# Mutations in a nanobody designed against a HigA antidote protein

The target was a bacterial HigA family addiction module antidote protein.

Target sequence: MDDPITPGEVLLEEYLKPMGVSQNAMARAIGVAPGVINEIVCDRRSITLVLSIRFGAFFGQSDDFWHGLQVECDFRKLAREKKRLTDSIRPASTLGRIKDTS

Starting nanobody, numbered sequentially: EVQLVESGGGLVQAGGSLRLSCVASGIDKLKGALAWYRQPPGNERDWVATIVRDFTSYADSVKGRFTVSRDNAKNTLYLQMNSLEPEDTATYYCWDNGNRIWGQGTLVTVSS

Predicted starting complex, target first:
């Protein structure tokens, strides 16, 4: 499996670079501390809902566009582990014959 | 010099379908994130859908009904619109974020 795209890669390669906008210029424009955009670009910081709202205003998108991208990327990263995380978990619909209080 | 030309708009009855196309002309290709916006009569331009790499996202009002896609070989962005409603009546514009250009728009009218 190829490594999944990160939100930071999308931000840098598909938005900032084509637009000719520096990371520092974006940080100033949306009112965040220096380095925040770089941390996202380097996949060291997740895009929270608050950041997503700021990004949406900056790019003319919905408030949750970037948070949705972050969530999708996180799911892709966990695709292999998802199976391991859920293999032993039975759906609630299969419970109800015997209650184990121990 | 890059220009975007939308097509595929028209009059359609509620419940119908249309497929919009946005073709880039000129030497440069479509770059980066591509999007559809729409401007209902007498209102501001609203975001509809974006495609970037293999990620797509949609405004809540169109989720499940609209599908954005692109064909890199044809340098074309598409919007498949199903289950159209009168509220979808608008001029639809494509947006090329990398080149920072808008298309001229294509009118979609959905009759009740």

Every structure was predicted, and each mutation's effect was inferred from a computed rating of the interface rather than measured.

## F55L

Nanobody residue F55, in CDR2, lay against target F65, G68, L69 and E72. Its replacement with leucine was predicted to weaken binding, and the starting design remained the running best. In a shifted pose, L55 touched target I5, L69, E72 and R76, while nanobody Y37 and R100 lost hydrogen bonds to the target backbone. The aromatic ring probably helped seat the nanobody on this helix.

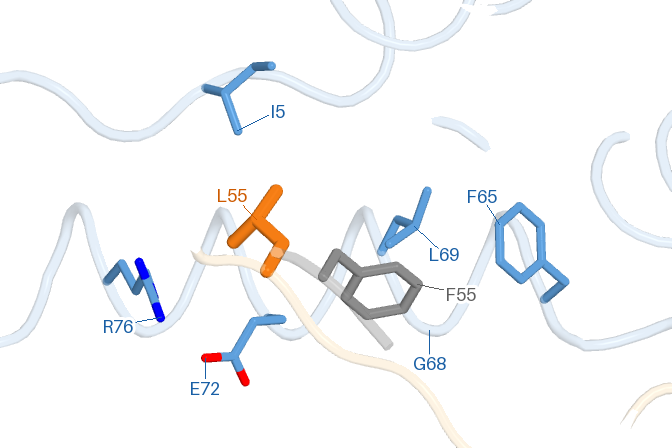
F55L near target F65, G68, L69 and E72, with the old side chain gray, the new one orange and target residues blue. These views use one predicted model apiece and draw its polar contacts as dashes; a bond that most other predictions lack is treated as absent in the text.

## D54W

D54 in CDR2 formed a salt bridge with target R76. Tryptophan here was favored by the calculation, and the mutant became the running best. W54 rested against target E72, C73 and R76, suggesting that broad packing along the helix was worth more than the ion pair.

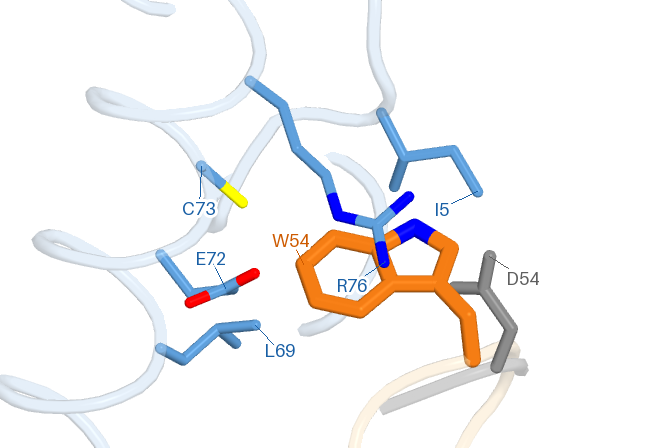
D54W beside target E72, C73 and R76.

## R53Y

R53 in CDR2 made salt bridges to target E9 and E14 and also touched I5. Tyrosine was expected to reduce affinity sharply and was not kept. The mutant could not be placed reliably, plausibly because a neutral ring could not pair with the two carboxylates.

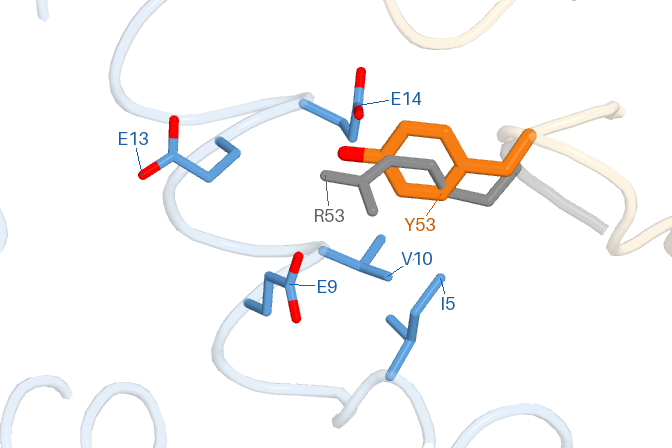
R53Y overlaid on the earlier pose, with target I5, E9 and E14.

## N97F

N97 in CDR3 contacted target Y15 and hydrogen-bonded to the backbone of E14. Phenylalanine was predicted to stabilize the complex and joined W54 in the running best. F97 nestled against target Y15, F59 and Q61, and hydrogen bonds appeared from nanobody A33 to target E14 and from nanobody T50 to target Q61. This largely aromatic patch apparently suited a ring better than a small amide.

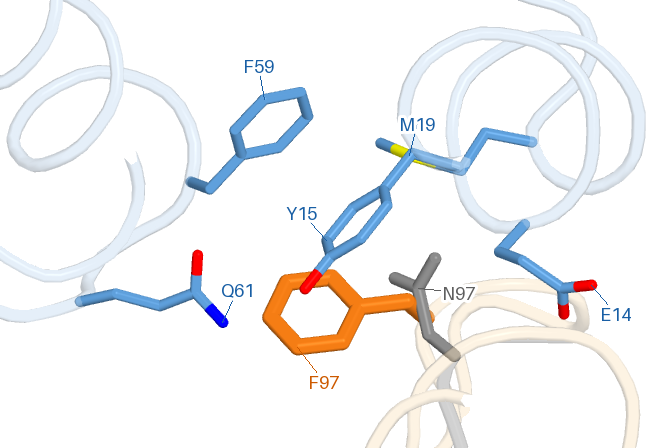
N97F among target E14, Y15, F59 and Q61.

## F55R

Arginine replaced nanobody F55, which covered target F65, G68, L69 and E72. The calculation strongly disfavored this mutant, so phenylalanine stayed. No dependable pose emerged; a flexible, charged side chain was probably a poor match for the mostly nonpolar surface.

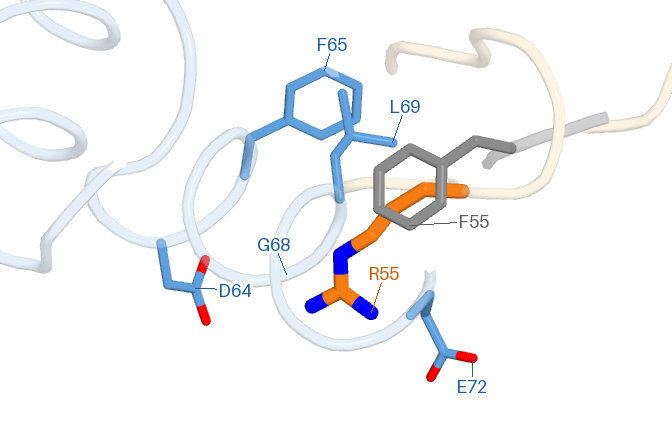
F55R with target F65, G68, L69 and E72.

## T50M/W54R/R100L

In CDR2, T50 hydrogen-bonded to target Q61 and touched F65, while W54 lay along target E72, C73 and R76. R100 in CDR3 contacted target M19 and hydrogen-bonded to its backbone. The triple mutant was far inferior by the score and was dropped. Its placement was uncertain. Lost hydrogen bonds or a positive charge near target R76 could have contributed, but no mutation could be singled out.

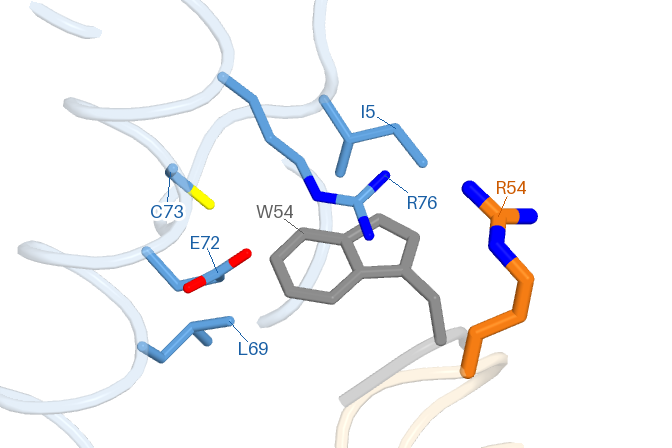
W54R overlaid on the earlier pose, near target E72, C73 and R76.

## K29S/F55Y/S57A

K29 in CDR1 had no consistent contact with the target. In CDR2, F55 covered target F65, G68, L69 and E72, and S57 touched target F65. Together, the mutations were expected to enhance affinity, and all three entered the running best. Y55 retained the ring's packing and added hydrogen bonds to the backbone of target F65 and L69. A57 still touched target F65, and S29 found no lasting partner. Either the new hydroxyl or the less polar alanine might have helped, but this mutant did not separate the three effects.

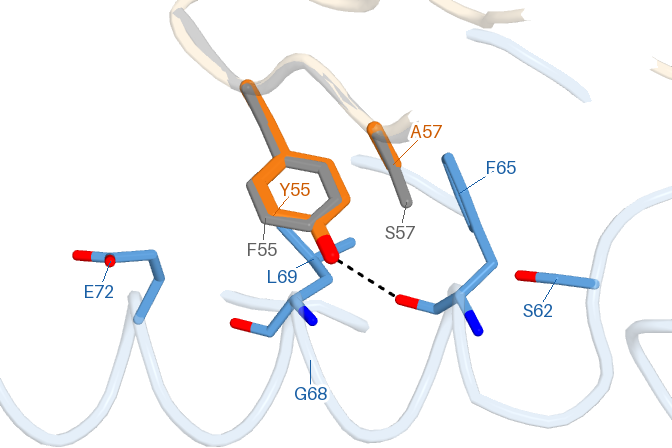
F55Y/S57A beside target F65, G68, L69 and E72.

## G98L

G98 in CDR3 only grazed target P18 and M19. Leucine was predicted to destabilize the complex severely, and glycine was retained. The modelled arrangement was unreliable. There may have been no room for the side chain, or the loop may have needed glycine's backbone freedom.

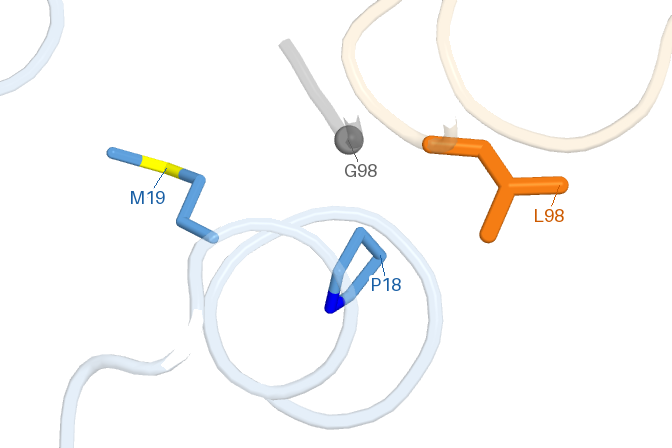
G98L next to target P18 and M19.

## R53V

Valine replaced nanobody R53, the salt-bridge partner of target E9 and E14. Binding was predicted to weaken greatly, leaving the running best unchanged. Like tyrosine, valine gave no convincing pose. The similar results for a large and a small neutral residue pointed to the lost salt bridges.

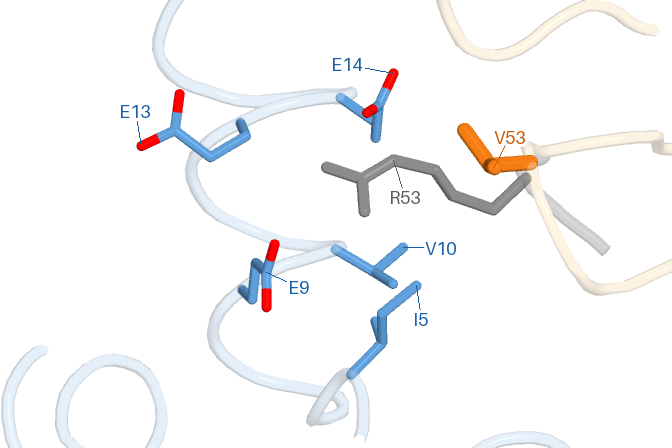
R53V superimposed on the earlier pose, with target E9 and E14.

## V52F

V52 in CDR2 sat against target V10 and E14. Phenylalanine was heavily disfavored by the calculation and was not adopted. The complex had no well-defined geometry, perhaps because the ring was too large for the space that valine filled.

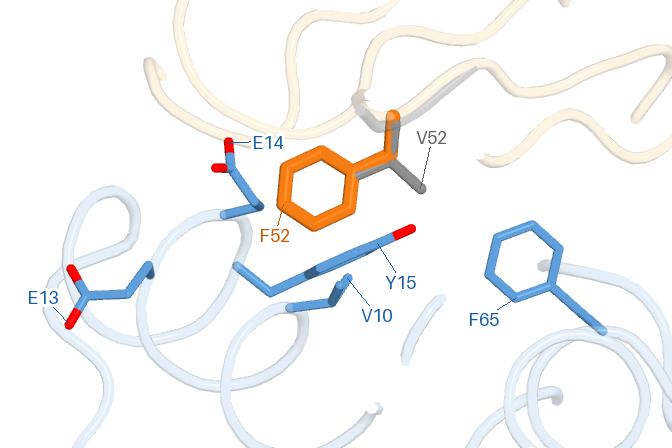
V52F overlaid on the earlier pose, near target V10, E14 and Y15.

## R53K/W54Y/R100I

Nanobody R53 paired with target E9 and E14, nanobody W54 covered target L69, E72, C73 and R76, and nanobody R100 engaged target M19. Changing all three was expected to reduce affinity substantially, so the running best stood. K53 touched target I5 and made a backbone hydrogen bond to E14, but formed neither salt bridge. Y54 met target I5 and R76, I100 made no persistent contact, and nanobody Y55 lost its hydrogen bonds. Positive charge alone may not have sufficed at position 53, although the accompanying mutations left this unproven.

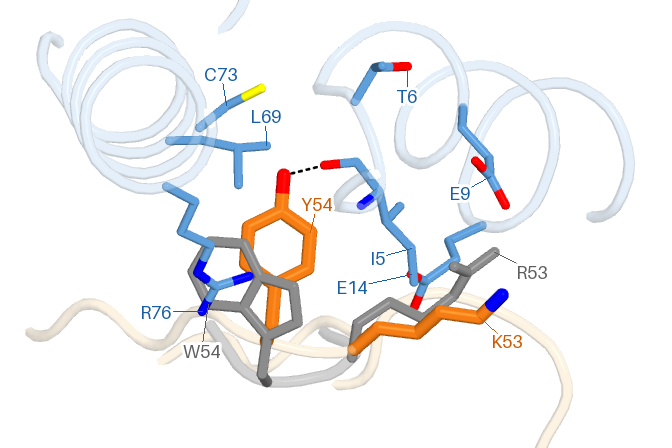
R53K/W54Y with target I5, E9, E14 and R76.

## Y55R

Nanobody Y55 lay over target F65, G68, L69 and E72 and hydrogen-bonded to the helix backbone. Arginine was markedly inferior by the score and was discarded. As with F55R, no trustworthy pose was found, again suggesting that this surface preferred an aromatic ring to a charge.

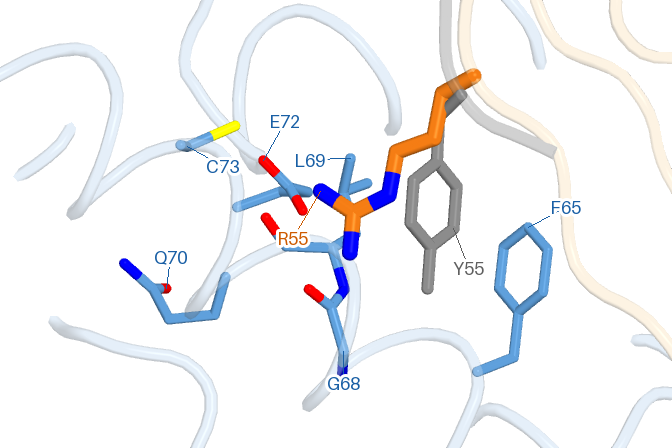
Y55R superimposed on the earlier pose, with target F65, G68, L69 and E72.

## W54D/F97Y/R100Y

Nanobody W54 contacted target L69, E72, C73 and R76. In CDR3, F97 met target Y15, F59 and Q61, and R100 held target M19. The combination was strongly disfavored by the calculation and was not carried forward. Yet D54 regained its salt bridge to target R76, Y97 added contact with target M19 and a hydrogen bond to the F59 backbone, and Y100 preserved the interactions with target M19. These contacts did not readily explain so large a decline, although the earlier D54W result suggested that losing tryptophan contributed.

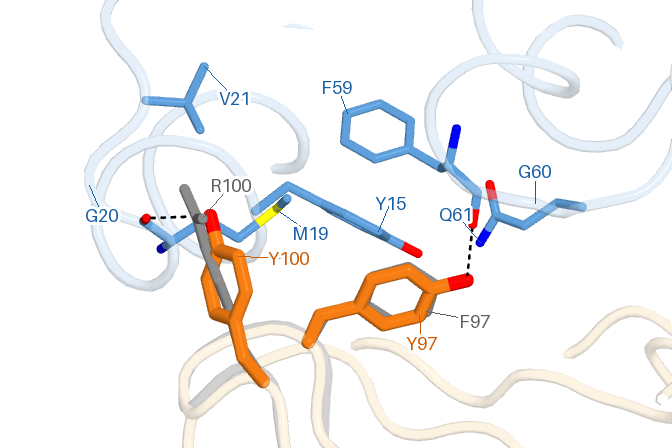
F97Y/R100Y among target Y15, M19, F59 and Q61.

## G32A/Y55K/F97W

G32 in CDR1 brushed target E14, nanobody Y55 covered target F65, G68, L69 and E72, and nanobody F97 adjoined target Y15, F59 and Q61. These mutations were predicted to destabilize the complex greatly, and none was kept. The pose was too uncertain to interpret. Lysine may have shared arginine's drawbacks at position 55, but added bulk at 32 or 97 could also have mattered.

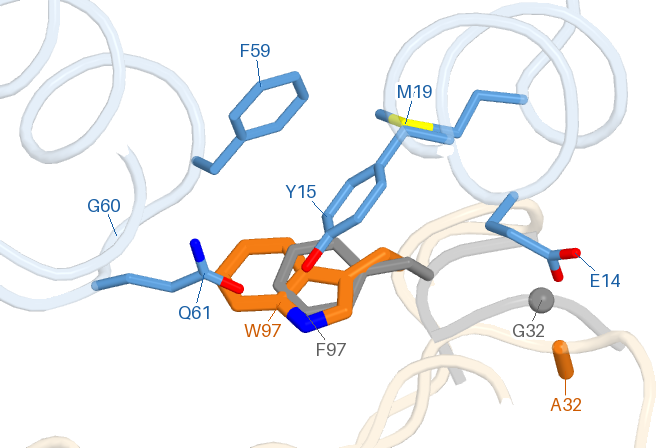
G32A/F97W overlaid on the earlier pose, near target E14, Y15, F59 and Q61.

## A57L

A57 in CDR2 touched target F65. A large reduction in affinity was expected with leucine, so alanine remained. The nanobody could not be positioned with confidence. Since serine and alanine had both been accommodated, size was the likely obstacle.

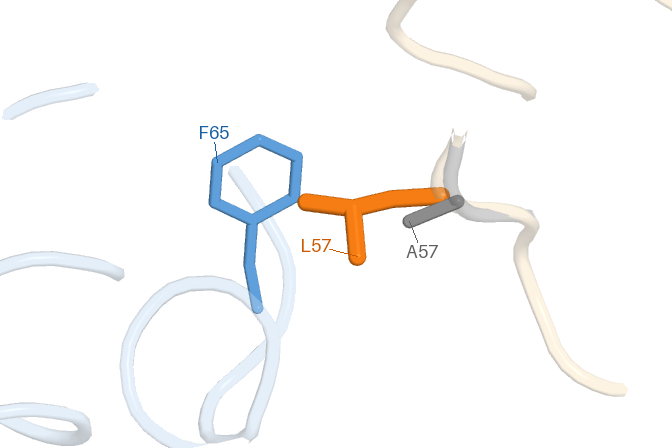
A57L superimposed on the earlier pose, beside target F65.

## Y55F

This mutation removed the hydroxyl through which nanobody Y55 hydrogen-bonded to the backbone of target F65 and L69. Predicted binding was essentially unchanged, and the running best kept tyrosine. F55 maintained the packing against target F65, G68, L69 and E72, while framework Y37 gained a hydrogen bond to the backbone of target F59. The ring thus seemed to matter more than the hydroxyl. The earlier gain from K29S/F55Y/S57A may have owed more to S57A or K29S, neither of which was tested alone.

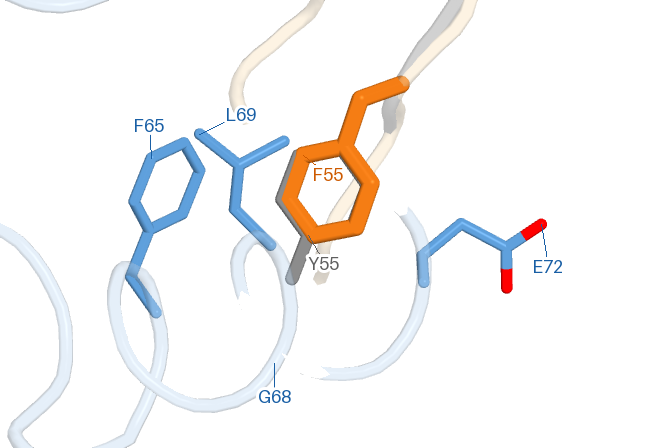
Y55F beside target F65, G68, L69 and E72.

## The design with K29S/D54W/F55Y/S57A/N97F

The best design overall carried these five mutations. It was far superior to the starting nanobody by the score, and its interface was predicted with confidence.

Final sequence: EVQLVESGGGLVQAGGSLRLSCVASGIDSLKGALAWYRQPPGNERDWVATIVRWYTAYADSVKGRFTVSRDNAKNTLYLQMNSLEPEDTATYYCWDFGNRIWGQGTLVTVSS

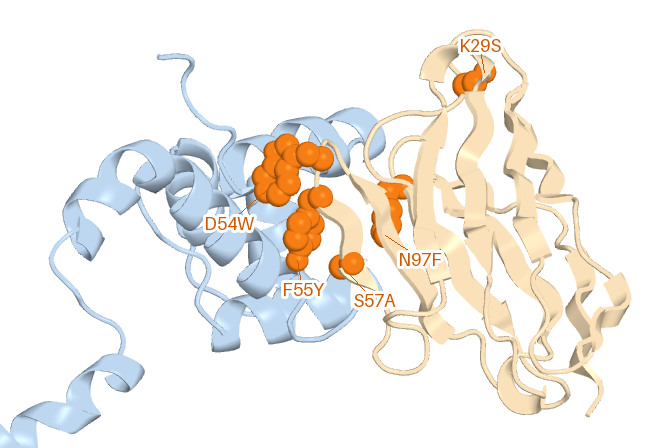
The final complex, with the target pale blue, the nanobody pale orange and side chains that differ from the start as orange spheres.

## What the predictions favored against this target

The predictions favored aromatic packing at three nanobody positions: tryptophan at 54 against target L69, E72, C73 and R76; tyrosine or phenylalanine at 55 over target F65, G68, L69 and E72; and phenylalanine at 97 beside target Y15, F59 and Q61. They also favored arginine at 53, paired with target E9 and E14. Nanobody A33, Y37, W47, T50 and R100 supplied further contacts whose individual value was not isolated.

Close to the target, compact residues were preferred: valine at 52, alanine at 57 and glycine at 98. The changes to avoid, according to the calculations, were bulky side chains at those three sites, a neutral residue at 53, and an aliphatic or positively charged residue in place of the ring at 55.